Client: The target is a bacterial cysteine-rich CPCC domain-containing protein.

Target sequence: MNYACPCCGYLTFDEKPCGSFEICPVCYWEDDNIQNDNPTRKGGANGVCLNEAKKNFAKFGAIKVEFVKTVRKPLPEESSRSID

Starting minibinder: SEERRIFRRLLRLARRLLEKMRKKDPNVESVELNYEDENGNVWRLHLDVDGDYRYRVRKGPPLGAPVEAYVFKGDKLVREYELESLEELEEIIQ

Modelled complex:
Amino acid sequence: MNYACPCCGYLTFDEKPCGSFEICPVCYWEDDNIQNDNPTRKGGANGVCLNEAKKNFAKFGAIKVEFVKTVRKPLPEESSRSID
Amino acid sequence: SEERRIFRRLLRLARRLLEKMRKKDPNVESVELNYEDENGNVWRLHLDVDGDYRYRVRKGPPLGAPVEAYVFKGDKLVREYELESLEELEEIIQ
């Protein structure tokens, strides 16, 4: 069962994102439970905070500009079931 | 290899930090170390009280400090350090 990325919301995690160190292939958010739980906290695994990462993803498709060419579009199975 | 040497050092420091923190509070269950090496690779290592660990190393993004250390009770962050070096962490563990 896949779990939603804290940043982009796509179901890209194999386990609940609570500090697994996994990286979302769609937005490049690394699972840092401190940052997940504290959306304004900068530094950590991602440098940018979760709130900024969400804004960046909406703007150009990744948590930071340098990852735009690294990420991929979500797979159909990674989308929310409620959005069929 | 350099990667193995850094890993062994981080694991040893994480074990010592966890041991020290558990002496103060037996409910401490894990620690986590973030370390930026000379080549800009960022290490994250997490050690649980049962001896299980995970780590990864990859290029950037830069940490806020050369070393970050975290102490957890379950999922709750209860203590954190921002340090200039692994040697400074060793001094805290003493």

Consultant: Every structure and binding outcome here is predicted, not measured.

Client: What does N34F+F72L+D75N do to the starting design?

Consultant: It brings a large predicted gain and becomes the incumbent, the design that further mutations build on. The starting binder has no reliable placement on the target. Now its strand residue Phe34 lies against target Gly44 and Ala45, while its Leu72 and Asn75 meet the target's helical Ile34 and Asn33, respectively. Small residues leave backbone exposed, which may suit a flat ring, but no single mutation can take the credit.

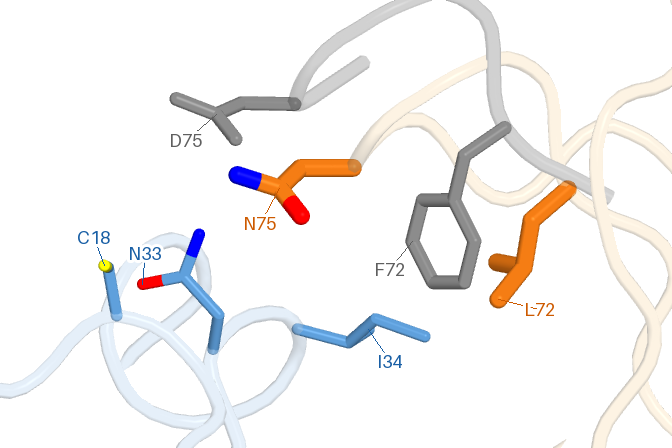
D75N and F72L, with old side chains gray and new ones orange, near target Cys18, Asn33 and Ile34 in blue. These views use one predicted model apiece and draw its polar contacts as dashes; the text goes by what most predictions agree on, which may be fewer bonds.

Client: How about E68Q, on the fourth strand?

Consultant: The modelled interaction gets weaker. Binder Glu68 only grazes target Gly43 and Gly44, whereas glutamine hydrogen-bonds to the Gly44 backbone. Binder Tyr70 gains a backbone bond too, but it and binder Pro61 lose packing against the target's glycine-rich loop, which may outweigh the new bonds.

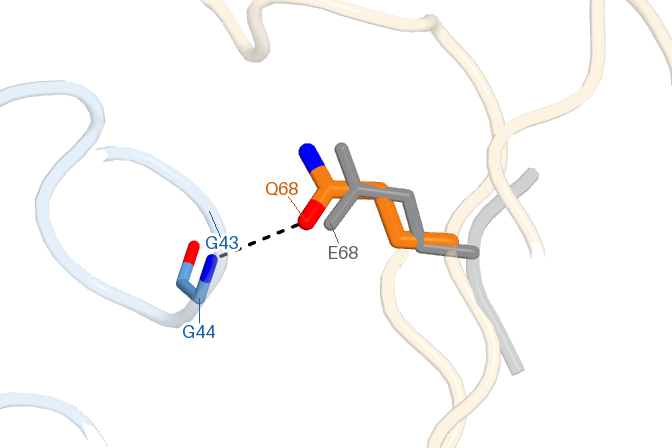
E68Q beside target Gly43 and Gly44.

Client: And R58Y, on the third strand?

Consultant: That is a large predicted loss. Binder Arg58 rests on target Ile23, forms a salt bridge with Glu30 and hydrogen-bonds to the Ala45 backbone. Tyrosine still reaches Ile23 and Glu30, but its neutral hydroxyl is probably a poor substitute for the charge pairing and backbone bond.

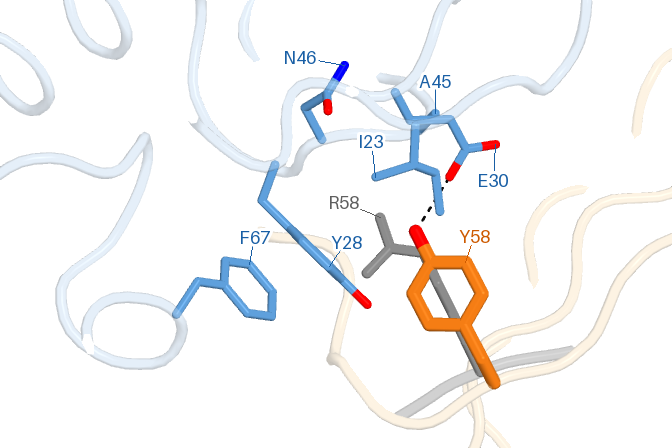
R58Y with target Ile23, Glu30 and Ala45.

Client: What happens with F34K+L63T+L77H?

Consultant: The modelled interaction becomes much weaker, and the binder can no longer be placed with confidence. In the incumbent, Phe34 covers target Gly44 and Ala45, Leu63 skims target Gly44, and Leu77 leans on target Ile34. Making all three polar plausibly removes the hydrophobic footing.

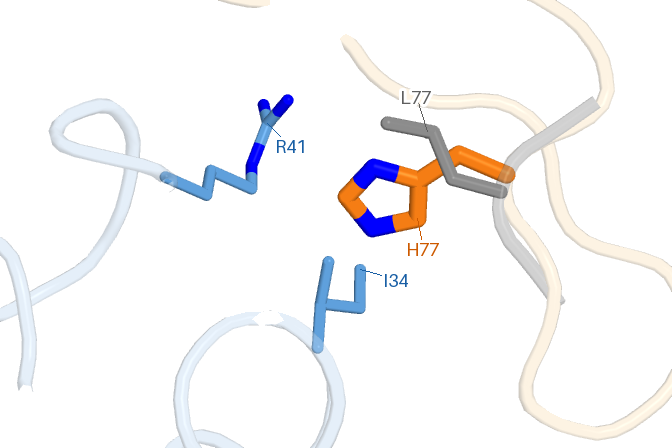
L77H, with the variant overlaid on the earlier design's pose, near target Ile34 and Arg41.

Client: What about G64E, in a binder loop?

Consultant: The modelled interaction gets stronger, making this the incumbent. Binder Gly64 has no consistent partner, while glutamate lies along target Lys42 and forms a salt bridge with it. Pairing with that positive loop residue likely explains the gain.

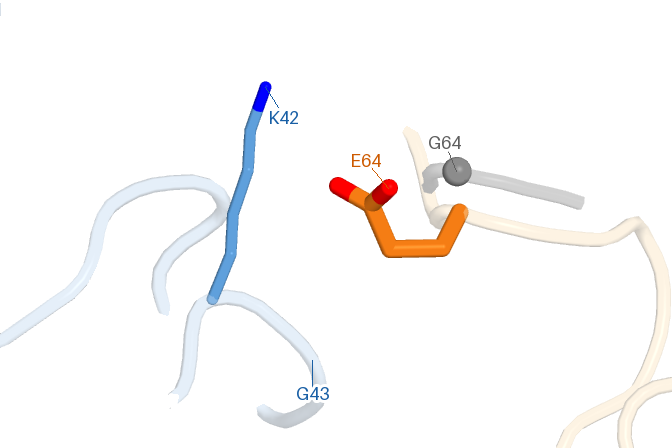
G64E beside target Lys42 and Gly43.

Client: How does P62E+L63Y+E68R fare?

Consultant: It gives a predicted loss. All three original residues touch the target only lightly. Binder Tyr63 and Arg68 add hydrogen bonds to the backbone of the target's glycine-rich loop, and binder Glu62 stays peripheral, but binder Tyr70 loses its bond to target Arg41. That, or giving up proline's rigidity, could be the cost.

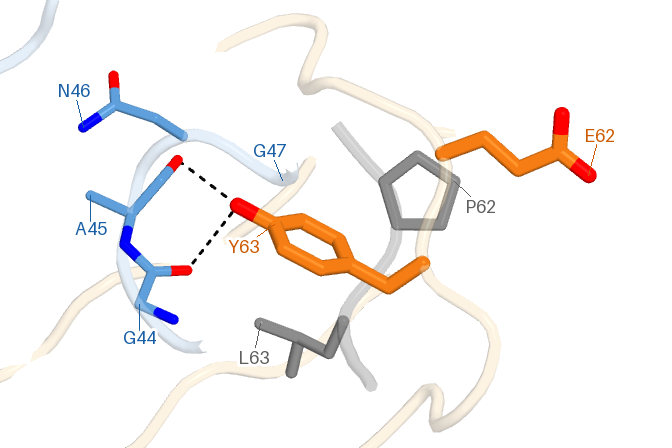
L63Y and P62E along target Gly44 through Gly47.

Client: And R54A, on the third strand?

Consultant: The modelled interaction weakens. Binder Arg54 contacts target Ser20 and Phe21 and hydrogen-bonds to the Ser20 backbone. Alanine keeps only the Phe21 contact, suggesting that arginine's reach and polar tip both help.

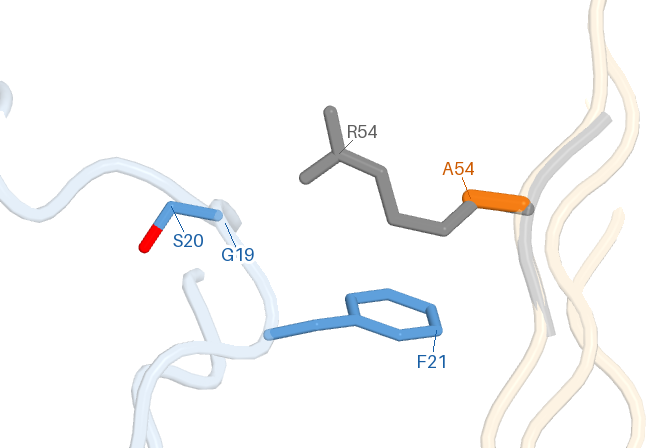
R54A near target Gly19, Ser20 and Phe21.

Client: What does N75M do?

Consultant: The predicted interaction is essentially unchanged, so the incumbent keeps Asn75. Methionine trades this loop residue's hydrogen bond to target Asn33 for packing against target Cys18 and Asn33, apparently an even exchange.

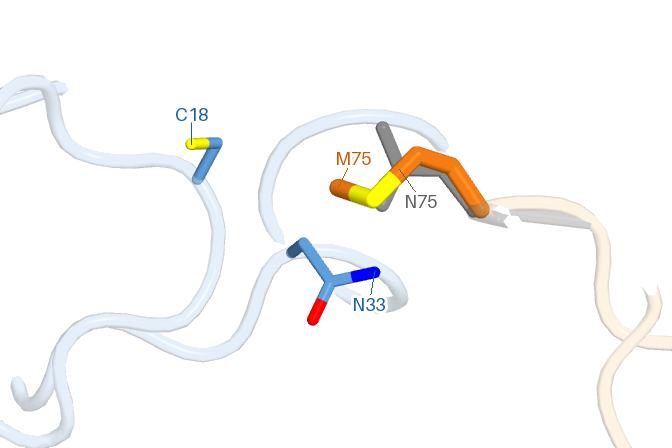
N75M with target Cys18 and Asn33.

Client: What comes of R56N, on the third strand?

Consultant: A large predicted loss. Binder Arg56 lies against target Phe21 and forms a salt bridge with target Glu30. Asparagine still touches Phe21 and hydrogen-bonds to both residues, but it is short and neutral, and probably cannot match arginine's broad, charged tip.

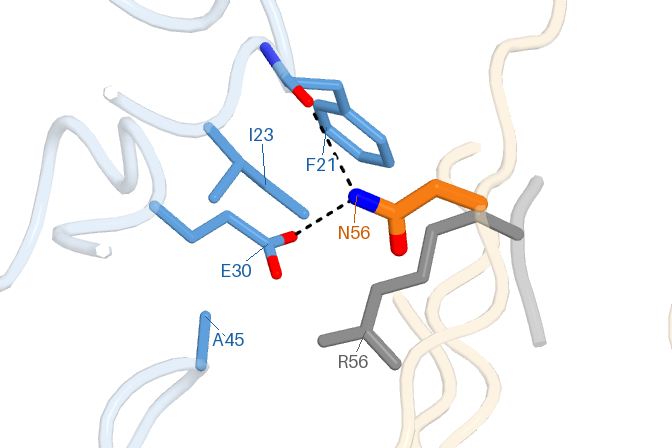
R56N near target Phe21 and Glu30.

Client: How about P61E+L63T+Y70E?

Consultant: The modelled interaction gets far weaker. The binder's loop residue Pro61 nestles among target Asn46, Gly47, Lys64 and Phe67, whereas glutamate makes only glancing contact. Binder Glu70 forms a salt bridge with target Arg41 but gives up tyrosine's packing and backbone bond at target Gly44. Binder position 63 stays marginal. New charge pairing seemingly cannot repay the lost fit.

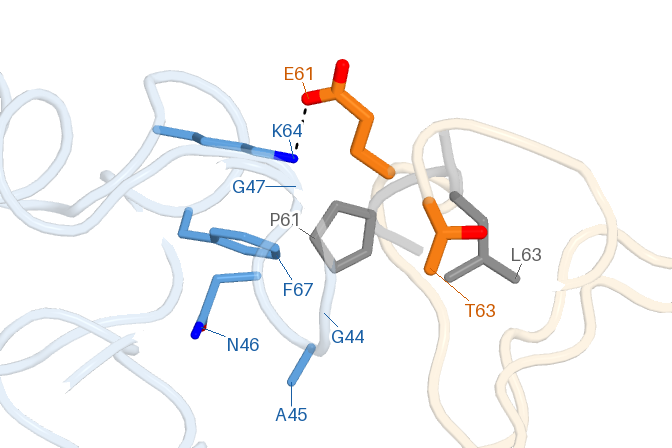
P61E and L63T near target Gly44, Asn46, Gly47, Lys64 and Phe67.

Client: And F34R?

Consultant: The predicted loss is large. Binder Arg34 makes a salt bridge with target Asp32 but abandons the ring's contact with target Gly44 and Ala45, and binder Tyr70 loses its bond to that loop. This single mutation suggests the position needs nonpolar coverage more than a matching charge.

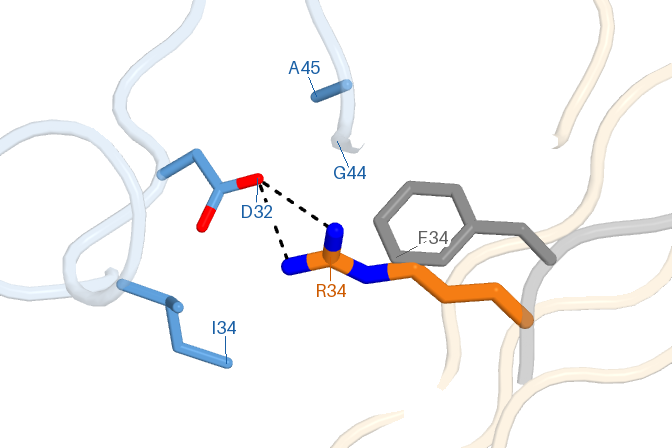
F34R with target Asp32, Gly44 and Ala45.

Client: What happens with R54V+E68M+Y70F?

Consultant: This variant has a much weaker modelled interaction. Binder Val54 still touches target Phe21, and binder Met68 and Phe70 sit against target Gly44. However, the hydrogen bonds from binder Arg54 to target Ser20, and from binder Tyr70 to target Arg41 and Gly44, disappear. Greasy contact alone seems insufficient on these polar loops.

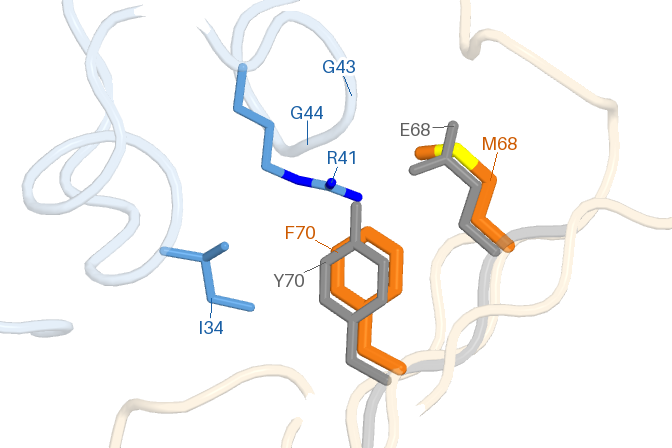
Y70F and E68M near target Ile34, Arg41, Gly43 and Gly44.

Client: What about F34L+R58W+Y70N?

Consultant: It produces a large predicted loss. Binder Leu34 preserves contact with target Gly44 and Ala45. Binder Trp58 retains target Ile23 but lacks arginine's links to Glu30 and Ala45, while binder Asn70 lets go of target Gly44 and scarcely reaches Arg41. Those two mutations look the likelier causes, though neither is isolated.

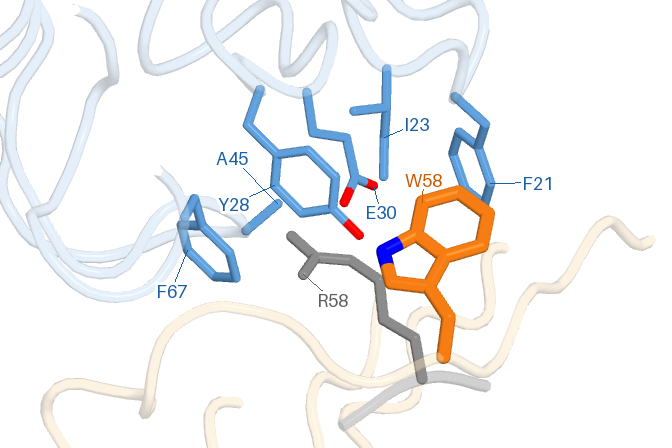
R58W among target Ile23, Glu30 and Ala45.

Client: And R58T?

Consultant: The modelled interaction weakens sharply. Threonine holds none of arginine's contacts with target Ile23, Glu30 and Ala45, presumably because it is too short. Nearby binder Pro61 also slips off target Lys64 and Phe67.

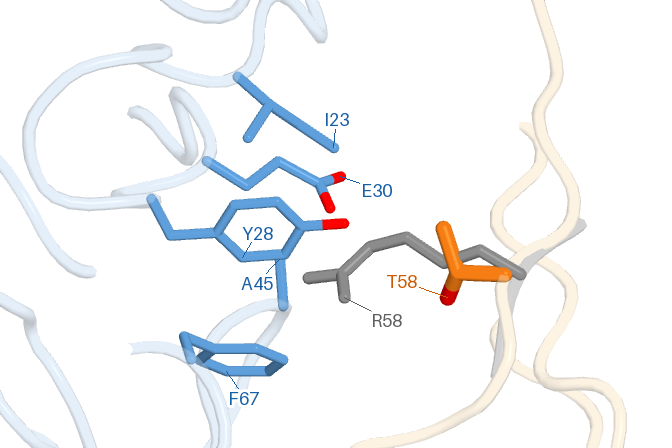
R58T with target Ile23, Glu30, Ala45 and Phe67.

Client: How does H46K, on the second strand, fare?

Consultant: It is a predicted gain and takes over as incumbent. Histidine and lysine both rest on target Phe21. Elsewhere, binder Arg44 gains a salt bridge with target Asp32, while binder Tyr70 and Asn75 shed some contacts. Extra positive charge may suit this acidic region, but such mixed changes do not settle the reason.

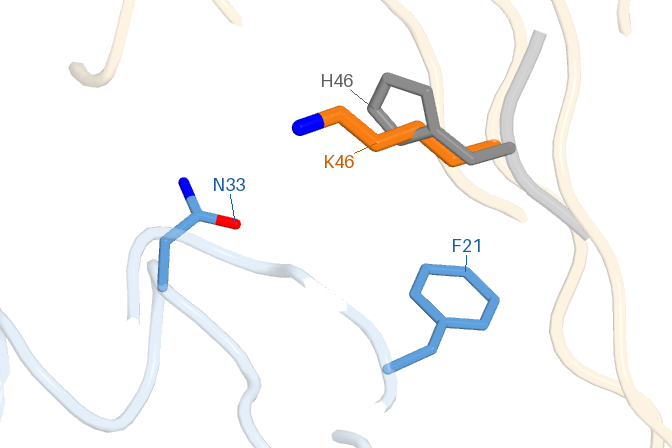
H46K near target Phe21 and Asn33.

Client: What does R54A+E68M+Y70F do?

Consultant: It makes the modelled interaction much weaker. In this incumbent, Arg54 hydrogen-bonds to the target backbone at Ser20, and Glu68 and Tyr70 do so at target Gly44. The replacements offer nonpolar contact but none of those bonds, and a new bond from binder Lys46 to target Gly19 apparently fails to compensate.

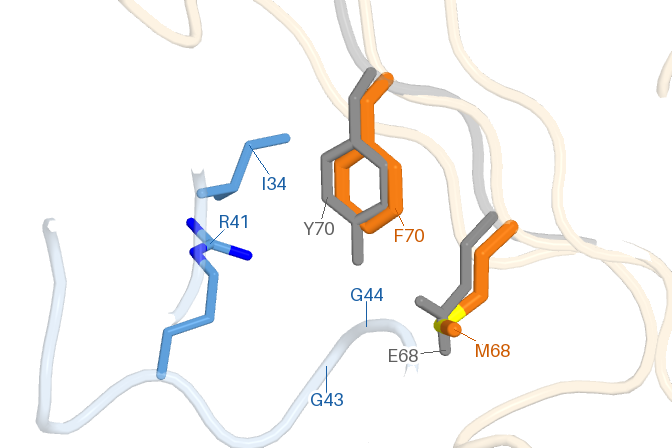
Y70F and E68M beside target Ile34, Gly43 and Gly44.

Client: And K46Q+P61L+P62A?

Consultant: The result is a predicted loss. Binder Gln46 stays on target Phe21, but the salt bridge between binder Arg44 and target Asp32 goes. Binder Leu61 keeps target Asn46 and Phe67 while missing Gly47 and Lys64, and binder Ala62 remains at the fringe. Lost charge, poorer fit or a floppier loop could each contribute.

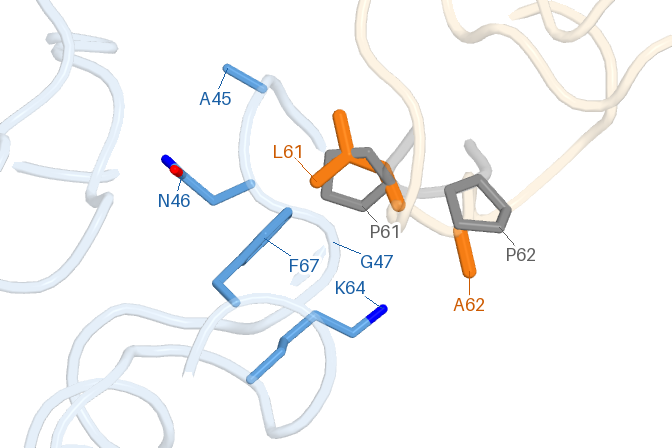
P61L and P62A near target Asn46, Gly47, Lys64 and Phe67.

Client: How about P61W?

Consultant: The modelled interaction gets far weaker. Tryptophan keeps proline's partners and adds target Ile63, yet binder Glu64 loses its packing against target Lys42, and binder Glu68 its bond to target Gly44. Swapping a compact, rigid residue for a bulky one may distort the binder's loop.

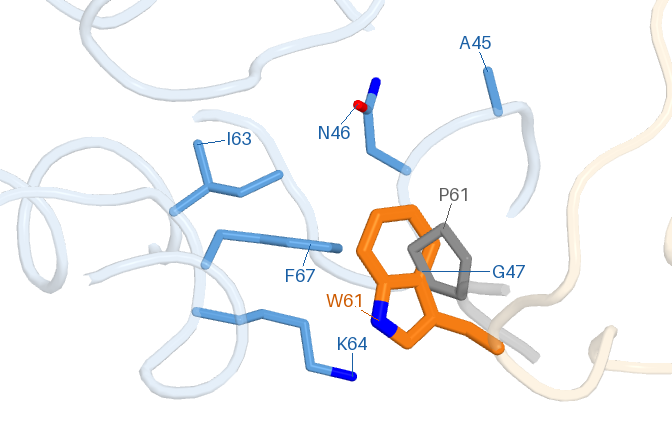
P61W among target Asn46, Gly47, Ile63, Lys64 and Phe67.

Client: What comes of R56K?

Consultant: A large predicted loss follows. Lysine preserves both the contact with target Phe21 and the salt bridge with target Glu30, and even adds a backbone bond, though binder Pro61 leaves target Lys64. The contacts do not explain so large a drop; arginine's flat tip may simply fit better.

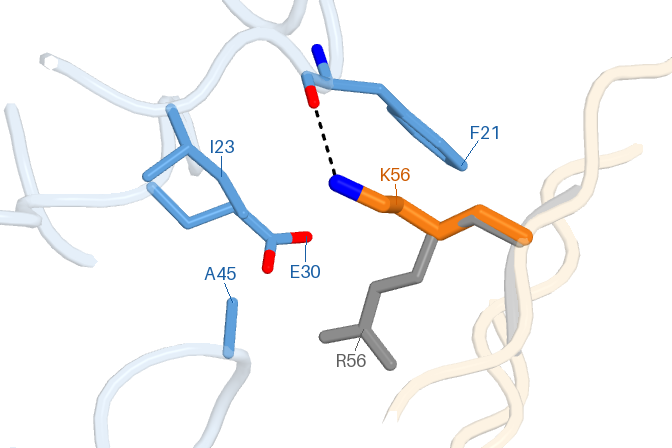
R56K beside target Phe21 and Glu30.

Client: Which design comes out best overall?

Consultant: The one carrying N34F+H46K+G64E+F72L+D75N, a large predicted gain over the start, with a confidently modelled interface.

Its sequence: SEERRIFRRLLRLARRLLEKMRKKDPNVESVELFYEDENGNVWRLKLDVDGDYRYRVRKGPPLEAPVEAYVLKGNKLVREYELESLEELEEIIQ

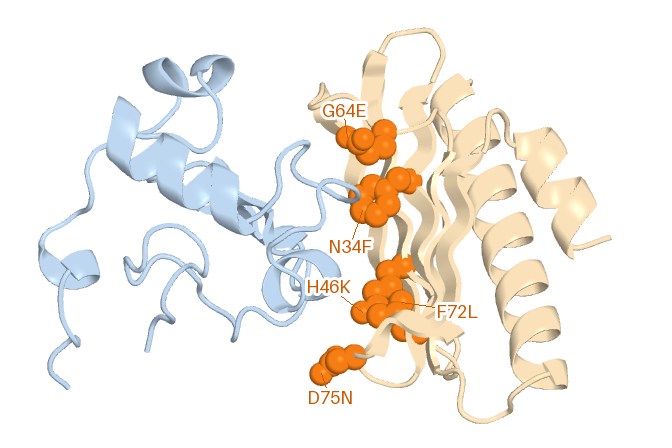
The whole final complex, with the target pale blue, the binder pale orange and side chains that differ from the start as orange spheres.

Client: So what does this target want from a binder?

Consultant: The predictions favor long, positive side chains on the strands facing target Phe21, Glu30 and Asp32, supplied here by binder Arg44, Lys46, Arg54, Arg56 and Arg58. Arginine outperforms every replacement tried at binder positions 56 and 58, including lysine at 56.

They also favor nonpolar cover, with binder Phe34 over target Gly44 and Ala45, and binder Leu72 and Leu77 against target Ile34. Binder Glu68 and Tyr70 add hydrogen bonds to the target's Gly44 backbone, although the evidence for the tyrosine and both leucines comes only from combined mutations. In the binder's loop, the preference is for compact Pro61 against target Asn46, Gly47, Lys64 and Phe67, and acidic Glu64 opposite target Lys42.

On the binder, the predictions argue against charge at position 34, great bulk at 61, replacing the third strand's contacting arginines, and stripping the polar groups from 54, 68 and 70 together. An added contact seldom pays in these models when it disturbs the fit already there.